Mutating a nanobody against an SLH domain-containing protein

The target was an SLH domain-containing protein from Candidatus Carbobacillus altaicus, possibly a single domain of it. The site combined methionine-rich helices with neighboring loops, and the binder was a 126-residue nanobody. Every structure, and every gain, loss or tie in binding, came from computation rather than measurement.

Target sequence: MSGTSPGFFRPNDQVTREQAAIMIARAMNLKLPATPDAARATLAKVFVDTNQMNVYALPAIAAVYKAGLMEGSPLDPNAKKTMYAFNPRASITRAEMAVILQKMMIQMKKLPKQ

Starting nanobody: QVQLQESGGGLVAAGGSLRLSCAASGNIIRLFDFGWYRQAPGKERELVASISTRGITNYADSVKGRFTISRDNAKNTVYLAMASLKPEDTAVYYCAAFLGLYSPSNRLIGGFVDYWGQGTQVTVSS

In silico complex, binder last:
């Protein structure tokens, strides 16, 4: 071990999209749905893969989606209406994280300072 | 553009103290957890202390009781107070801003490190 304590992580470790949702919802102090079931019900209207989301991630995914901070991929990008895949187990890319961070910074400029 | 700038490093005798500062550009300190990493010659960079947006701290065992991390959101600055310094603490110290992943017991178990400072040298003479 490189001298790290428990909970230490290396730069550039892979982060899944559902883990990113948890981290983002915490950082932005987003209001979460009251229960995982409520979160799943909301997400199932949009995403086809809610059964692949860990139960503990459901409230965070619903919150970041509602806040416009994370999006899914359309199943049919050429259709006028389509369902989306969230891809909760996929690794988040550096490009996607950069876009999310920019959105977070924009939203934070609109908040009153504490 | 998030930029981090460390200061406060230098040469200090064993048993001495230093206080490192990390100034974050912009008004974005409230979005990130912060950590101090160090890298000694020939060794991998290691996290020595971190502080969440909510003030939850984590420390490497090698520095517990000697180092204290803190943040001042109004000044956009993170600090590392280092006491009882040992020659083994000699390293380049880096400030990092990241999004942390925490266990239910608030232990840092992962995350994404997105921004790094340039580093400041700390040298502890025997």

Numbering is sequential along each chain, with no antibody scheme applied. All mutations were in the binder.

Trial 1. L99W and G111V changed CDR3, where Leu99 lay against target Met23 and Met104, and Gly111 grazed target Phe9, Val15 and Met23. Predicted binding came out far weaker than for the starting design. No reliable complex emerged, so crowding by the larger side chains was only a guess.

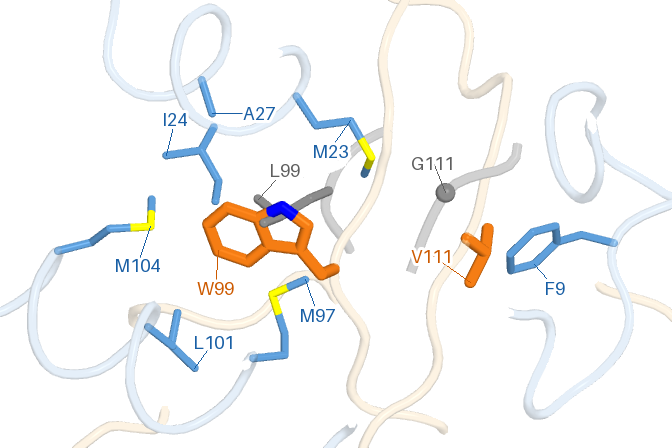
L99W and G111V near target Phe9, Met23 and Met104, with old side chains gray, new ones orange and target residues blue. Only one of the repeated predictions is pictured each time, with dashes for its possible hydrogen bonds; the text counts only contacts that most of the models share.

Trial 2. Y115F removed the hydroxyl from a CDR3 tyrosine resting on target Met105. The mutant was expected to bind more avidly than the starting design and became the best design so far. Phe115 had no lasting contact of its own, while binder Leu31 gained target Ala27 and binder Phe112 lost target Val15. A less polar ring may have suited the hydrophobic surroundings.

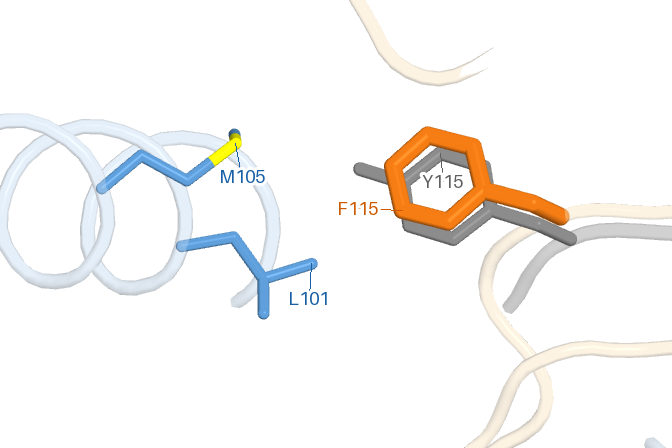
Y115F beside target Leu101 and Met105.

Trial 3. L31R, I56V and F112Y spanned all three CDRs. Leu31 touched target Ala27, Met28, Met104 and Met108, Ile56 had no stable partner, and Phe112 met target Arg94 and Met97. Against the best design so far, the trio sharply lowered predicted affinity. The complex could not be modelled confidently. A charge among methionines was a plausible but unproven cause.

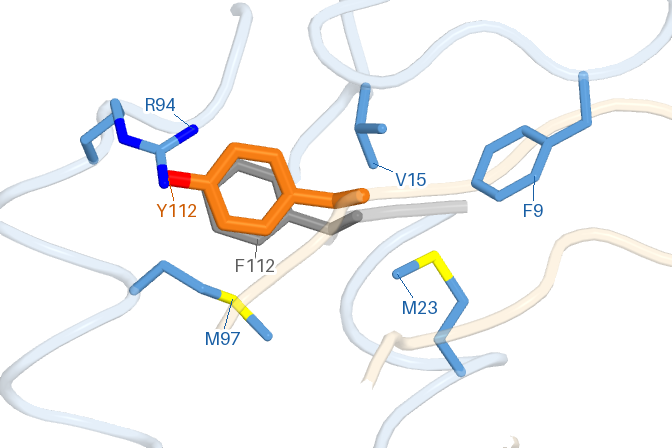
F112Y, overlaid on the earlier design's pose, near target Val15, Arg94 and Met97.

Trial 4. Y102H and G110Q replaced CDR3 residues that leaned on target Arg26 and brushed target Phe9, respectively. Modelled binding came out much weaker than for the best design so far. With no dependable pose, neither mutation could be singled out.

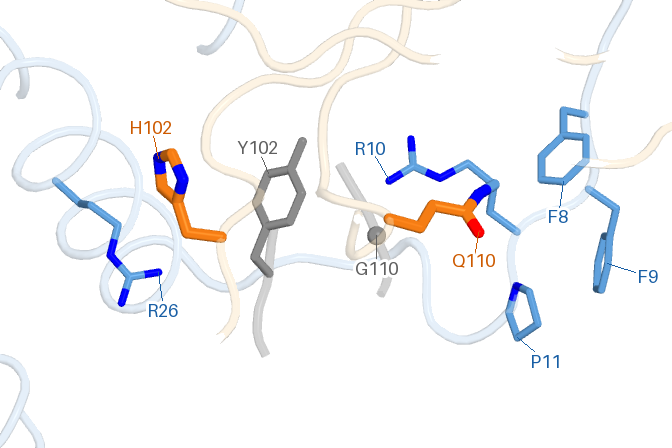
G110Q and Y102H with target Phe9 and Arg26.

Trial 5. N106Y enlarged a CDR3 residue that had no persistent target contact. The mutant was predicted to bind far less avidly than the best design so far, and its placement was uncertain. The contacts offered no explanation, though asparagine may have helped shape the loop.

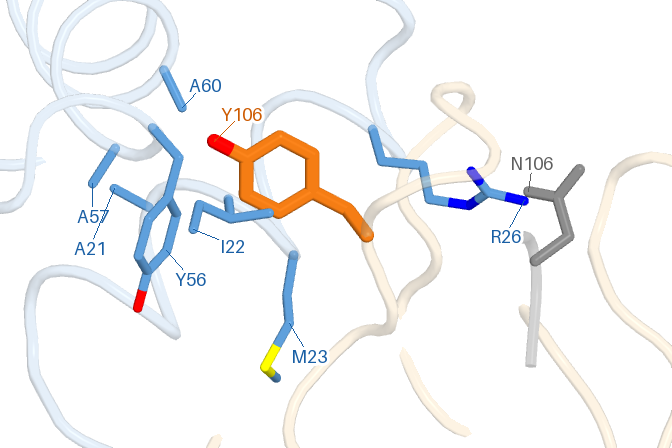
N106Y, superimposed on the earlier design's pose, near target Ile22, Arg26 and Tyr56.

Trial 6. R30L in CDR1 came with L99I and V113W in CDR3. Arg30 touched target Met108, Leu99 target Met23 and Met104, and Val113 target Phe9. Computed affinity fell below that of the best design so far. Leu30 kept its partner, Ile99 only skimmed target Met23 and Ala27, and Trp113 reached helical residues including target Ile24, Met97 and Met104. The binder shifted and lost contacts with target Gln19, Arg26 and Ala27, which may have outweighed the gains.

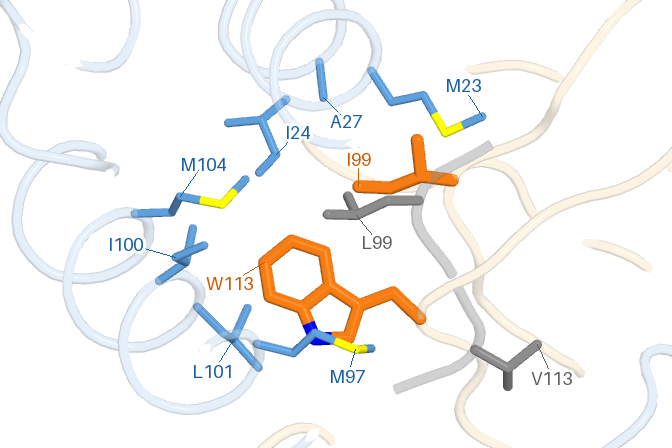
V113W and L99I among target Met23, Ile24, Met97 and Met104.

Trial 7. I109V and D114L altered CDR3, where Ile109 had no steady partner and Asp114 sat against target Leu101. Predicted binding came out stronger than for the best design so far, and both mutations were kept. Val109 remained unengaged. In a shifted pose, Leu114 packed against target Met97 and Leu101 and made a backbone hydrogen bond to target Arg94, while binder Phe112 gained target Val15 and Ile92. Removing a charge from a hydrophobic patch probably helped, though the mutations were not separated.

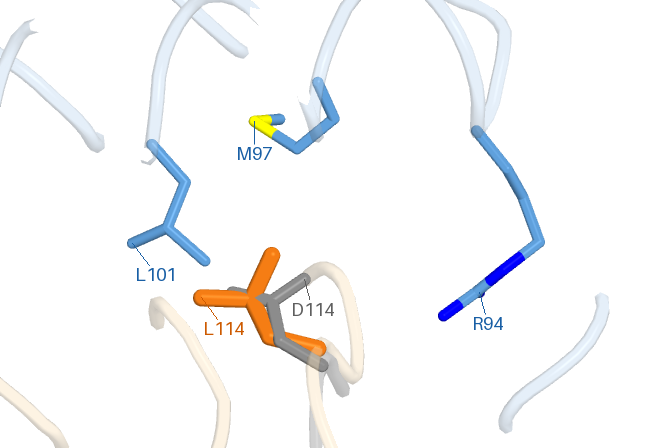
D114L with target Arg94, Met97 and Leu101.

Trial 8. L99F, V109L and G111P all fell in CDR3. Leu99 touched target Met23, Val109 had no regular contact, and Gly111 grazed target Phe9, Val15 and Met23. The mutant was expected to bind less avidly than the best design so far. Phe99 added target Ala27, Met97 and Met104, while Leu109 and Pro111 held nothing. The pose moved, and losing binder Tyr37's contact with target Pro11 and those of Phe98 and Leu108 with target Phe9 may have been the cost.

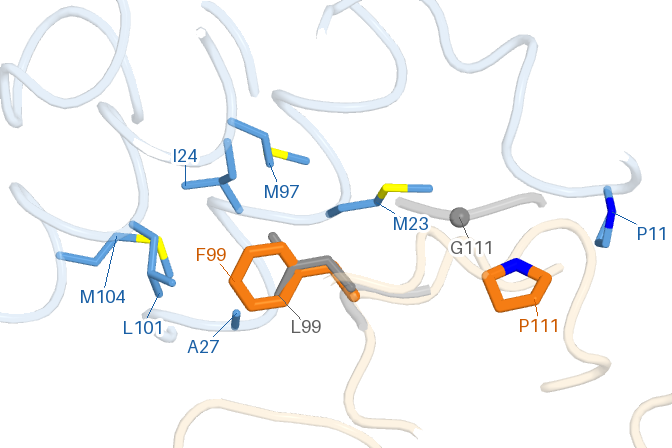
L99F and G111P with target Pro11, Met23 and Met104.

Trial 9. I28L, Y59S and L114S changed one residue per CDR. Ile28 met target Met105, Tyr59 brushed target Pro6, and Leu114 engaged target Arg94, Met97 and Leu101. Predicted affinity stayed about level with the best design so far, which was retained. Leu28 only grazed its partner, Ser59 had none, and Ser114 kept just target Leu101. Several contacts with target Arg94 vanished too, suggesting that they were dispensable and that position 114 did not need bulk.

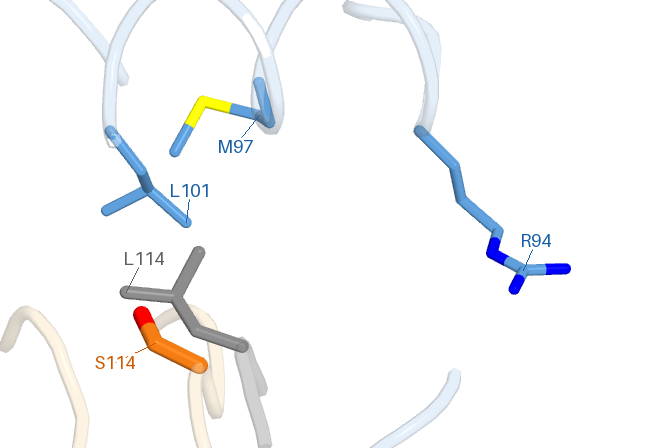
L114S with target Arg94, Met97 and Leu101.

Trial 10. S103D put a negative charge at a CDR3 position with no stable target contact. Computed binding came out about equal to the best design so far, and the mutation was set aside. Asp103 found no partner either, probably leaving its charge in solvent.

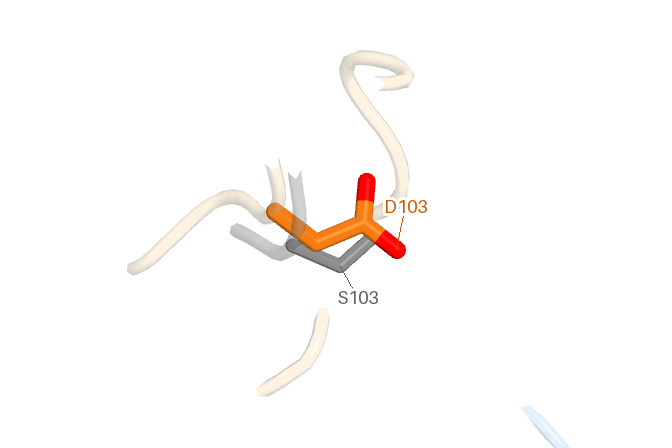
S103D, with no target residue near enough to draw.

Trial 11. L99W, this time alone, replaced the leucine on target Met23. The mutant was predicted to bind less avidly than the best design so far. Trp99 spread across target Met23, Ile24, Met97, Leu101 and Met104, but binder Leu31 lost target Ala27. The large ring may have disturbed the packing around it.

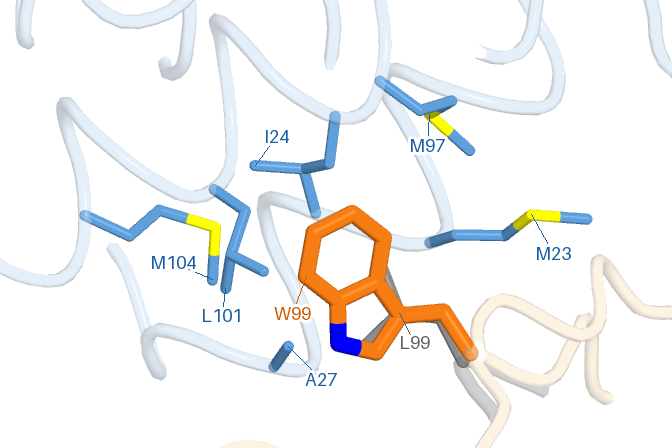
L99W among target Met23, Ile24, Met97, Leu101 and Met104.

Trial 12. L31T in CDR1 joined Y102F and S103D in CDR3. Leu31 touched target Ala27 and Met104, Tyr102 rested on target Arg26, and Ser103 was unengaged. Together they raised predicted affinity over the best design so far and were carried forward. Thr31 met target Ala27 and Met108, Phe102 stayed on Arg26, and Asp103 remained free. Binder Phe32 gained target Met104, and Leu99 gained target Met97. The smaller threonine perhaps made room. S103D had been neutral alone, which pointed to the other mutations without distinguishing them.

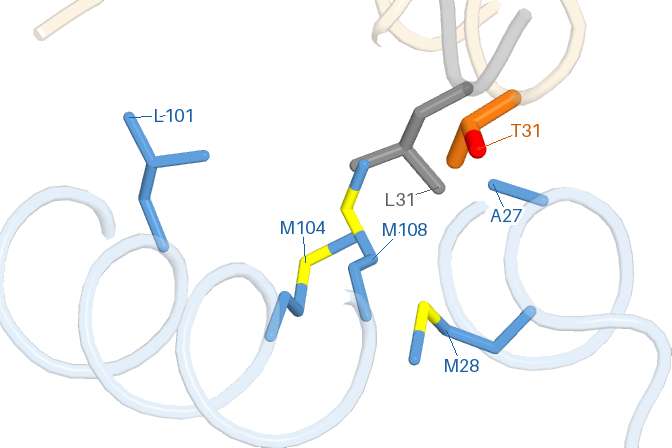
L31T near target Ala27, Met104 and Met108.

Trial 13. T31L came with F98M and L108F. Thr31 touched target Ala27 and Met108, and both CDR3 residues lay on target Phe9. Modelled binding came out far weaker than for the best design so far. All three positions kept their partners, and Leu31 added target Met104, possibly displacing binder Phe32, which lost it. Binder Tyr37 also left target Pro11.

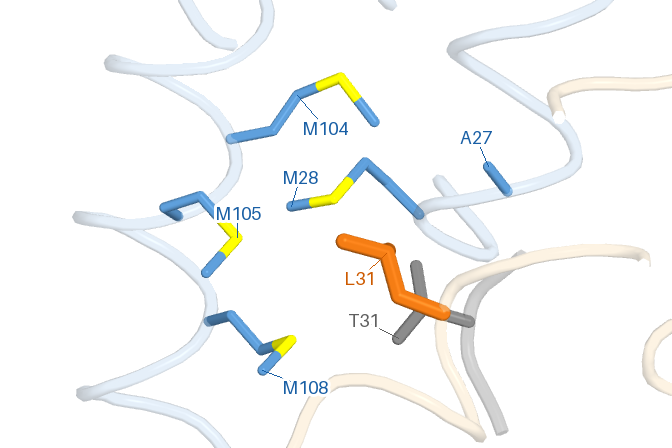
T31L near target Ala27, Met104 and Met108.

Trial 14. F32W, L99F and F102W enlarged residues touching target Met104, Met23 with Met97, and Arg26, respectively. The mutant was expected to bind much less avidly than the best design so far. No trustworthy pose was found, perhaps because the combined bulk could not fit against the helices.

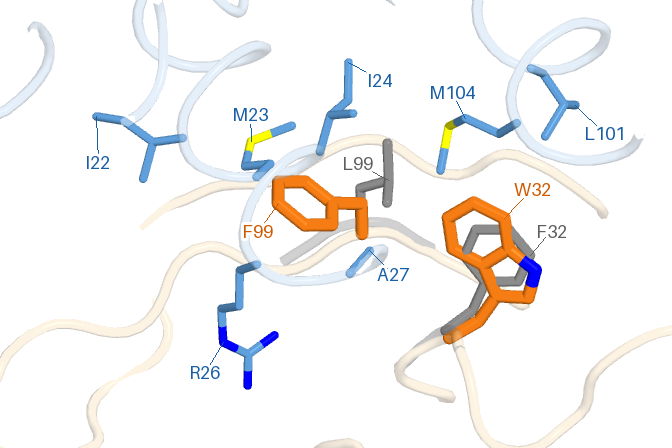
L99F and F32W, laid onto the earlier design's pose, near target Met23, Ala27 and Met104.

Trial 15. S52Y in CDR2 accompanied R107S and F115N in CDR3. Ser52 grazed target Arg26, Arg107 had no steady partner, and Phe115 now lay on target Leu101. Predicted affinity dropped far below that of the best design so far. None of the new residues held the target, and the shifted binder lost contacts with target Pro11, Ile92 and Met97. Trading a hydrophobic ring for polar asparagine was one likely contributor.

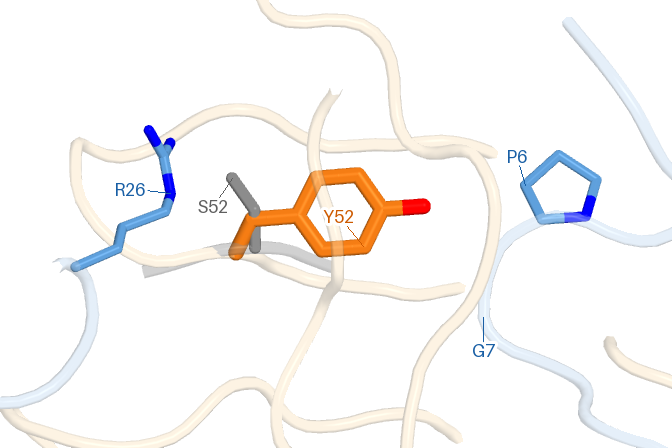
S52Y near target Pro6, Gly7 and Arg26.

Trial 16. N58D in CDR2 and L108V in CDR3 changed residues on target Phe8 and Phe9, respectively. Computed binding roughly matched the best design so far, which stayed in place. Asp58 kept Phe8, Val108 switched to it, and binder Val113 gained target Pro11. This edge seemed to tolerate modest changes.

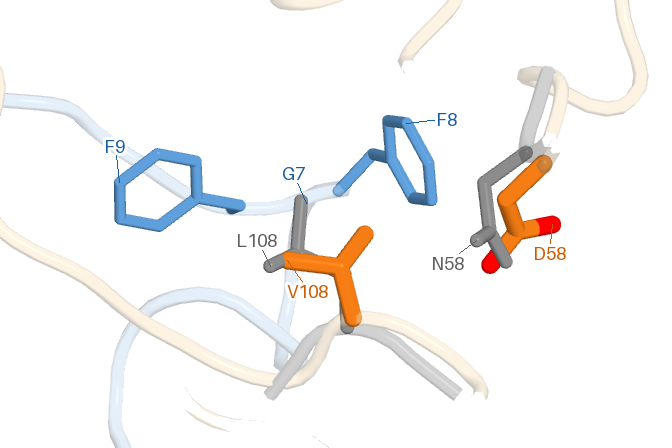
L108V and N58D by target Gly7, Phe8 and Phe9.

Trial 17. T31I and L114D replaced the threonine on target Ala27 and Met108 and the leucine on target Met97 and Leu101. The mutant was predicted to bind far less avidly than the best design so far. Asp114 formed a salt bridge with target Arg94 but gave up its hydrophobic partners. Ile31 reached target Met104, which binder Phe32 again lost, and binder Tyr37 left target Pro11. Either the restored charge or the extra bulk could have been responsible.

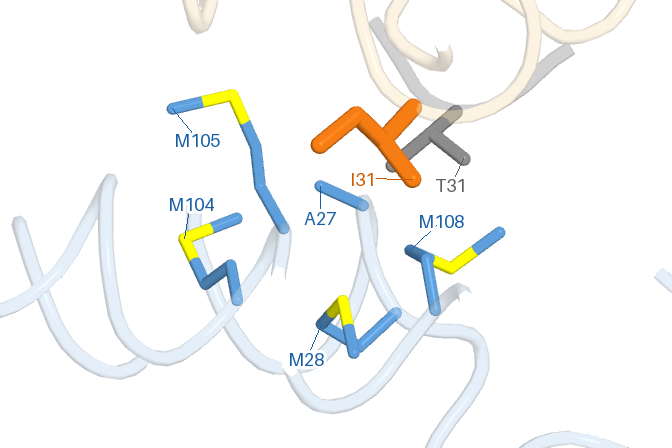
T31I near target Ala27, Met104 and Met108.

Trial 18. L99F alone replaced the leucine on target Met23 and Met97. Relative to the best design so far, it lowered predicted affinity. Phe99 added target Ile24, Ala27 and Met104, but binder Phe32 lost Met104. Like tryptophan, the ring seemed to gain contacts at a neighbor's expense.

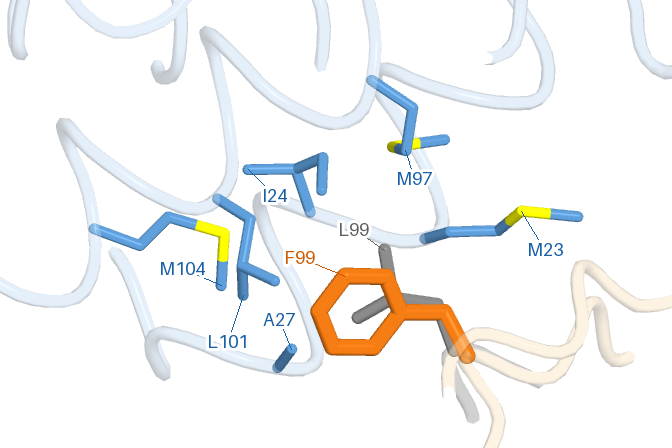
L99F among target Met23, Ile24, Ala27, Met97 and Met104.

Trial 19. F115H made the ring on target Leu101 smaller and more polar. Predicted binding came out far weaker than for the best design so far. His115 had no lasting contact, the pose shifted, binder Leu99 and Leu114 both lost target Met97, and binder Tyr37 lost target Pro11. A nonpolar ring here apparently helped seat the whole binder.

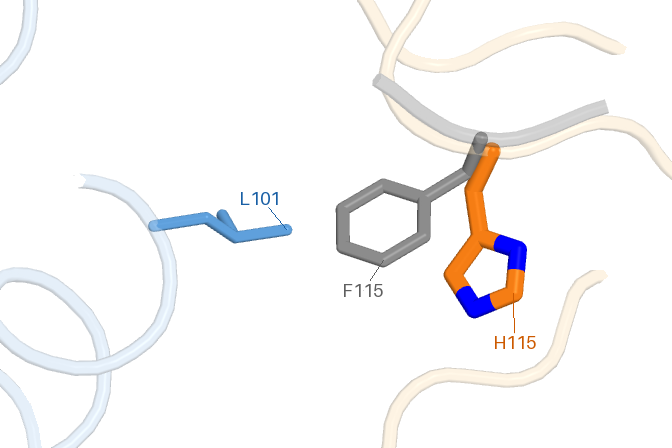
F115H beside target Leu101.

The best design overall came from trial 12 and carried L31T, Y102F, S103D, I109V, D114L and Y115F. It had a confidently modelled interface and was predicted to bind far more strongly than the starting nanobody.

Final sequence: QVQLQESGGGLVAAGGSLRLSCAASGNIIRTFDFGWYRQAPGKERELVASISTRGITNYADSVKGRFTISRDNAKNTVYLAMASLKPEDTAVYYCAAFLGLFDPSNRLVGGFVLFWGQGTQVTVSS

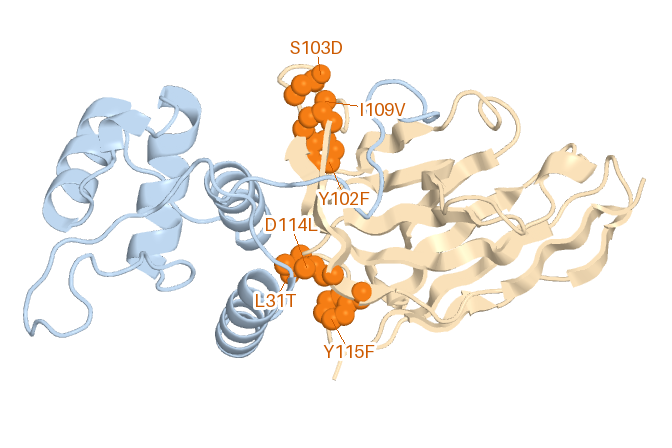
The final complex, with the target pale blue, the binder pale orange and side chains that differ from the start as orange spheres.

The predictions favored close, mostly hydrophobic packing against this target's helices. On the binder, that meant leucine at 99 against target Met23 and Met97, phenylalanine at 115 against target Leu101, and an uncharged residue at 114, with leucine or possibly serine serving. Threonine at 31, leaving target Met104 to binder Phe32, and phenylalanine at 102 on target Arg26 were favored as a group with S103D.

Binder Leu101 and Phe112 added further packing, while Tyr37, Leu47, Phe98 and Trp116 covered the target loop from Phe8 to Pro11. Binder Asp33 and Glu44 formed salt bridges with target Arg26 and Arg10, although these were never varied.

The predictions disfavored large rings at 99, histidine at 115 and tyrosine at 106. Less certainly, because other mutations came with them, they also disfavored larger residues at 31 and aspartate at 114. Extra contacts at one position often failed to improve predicted binding when the binder lost its hold elsewhere.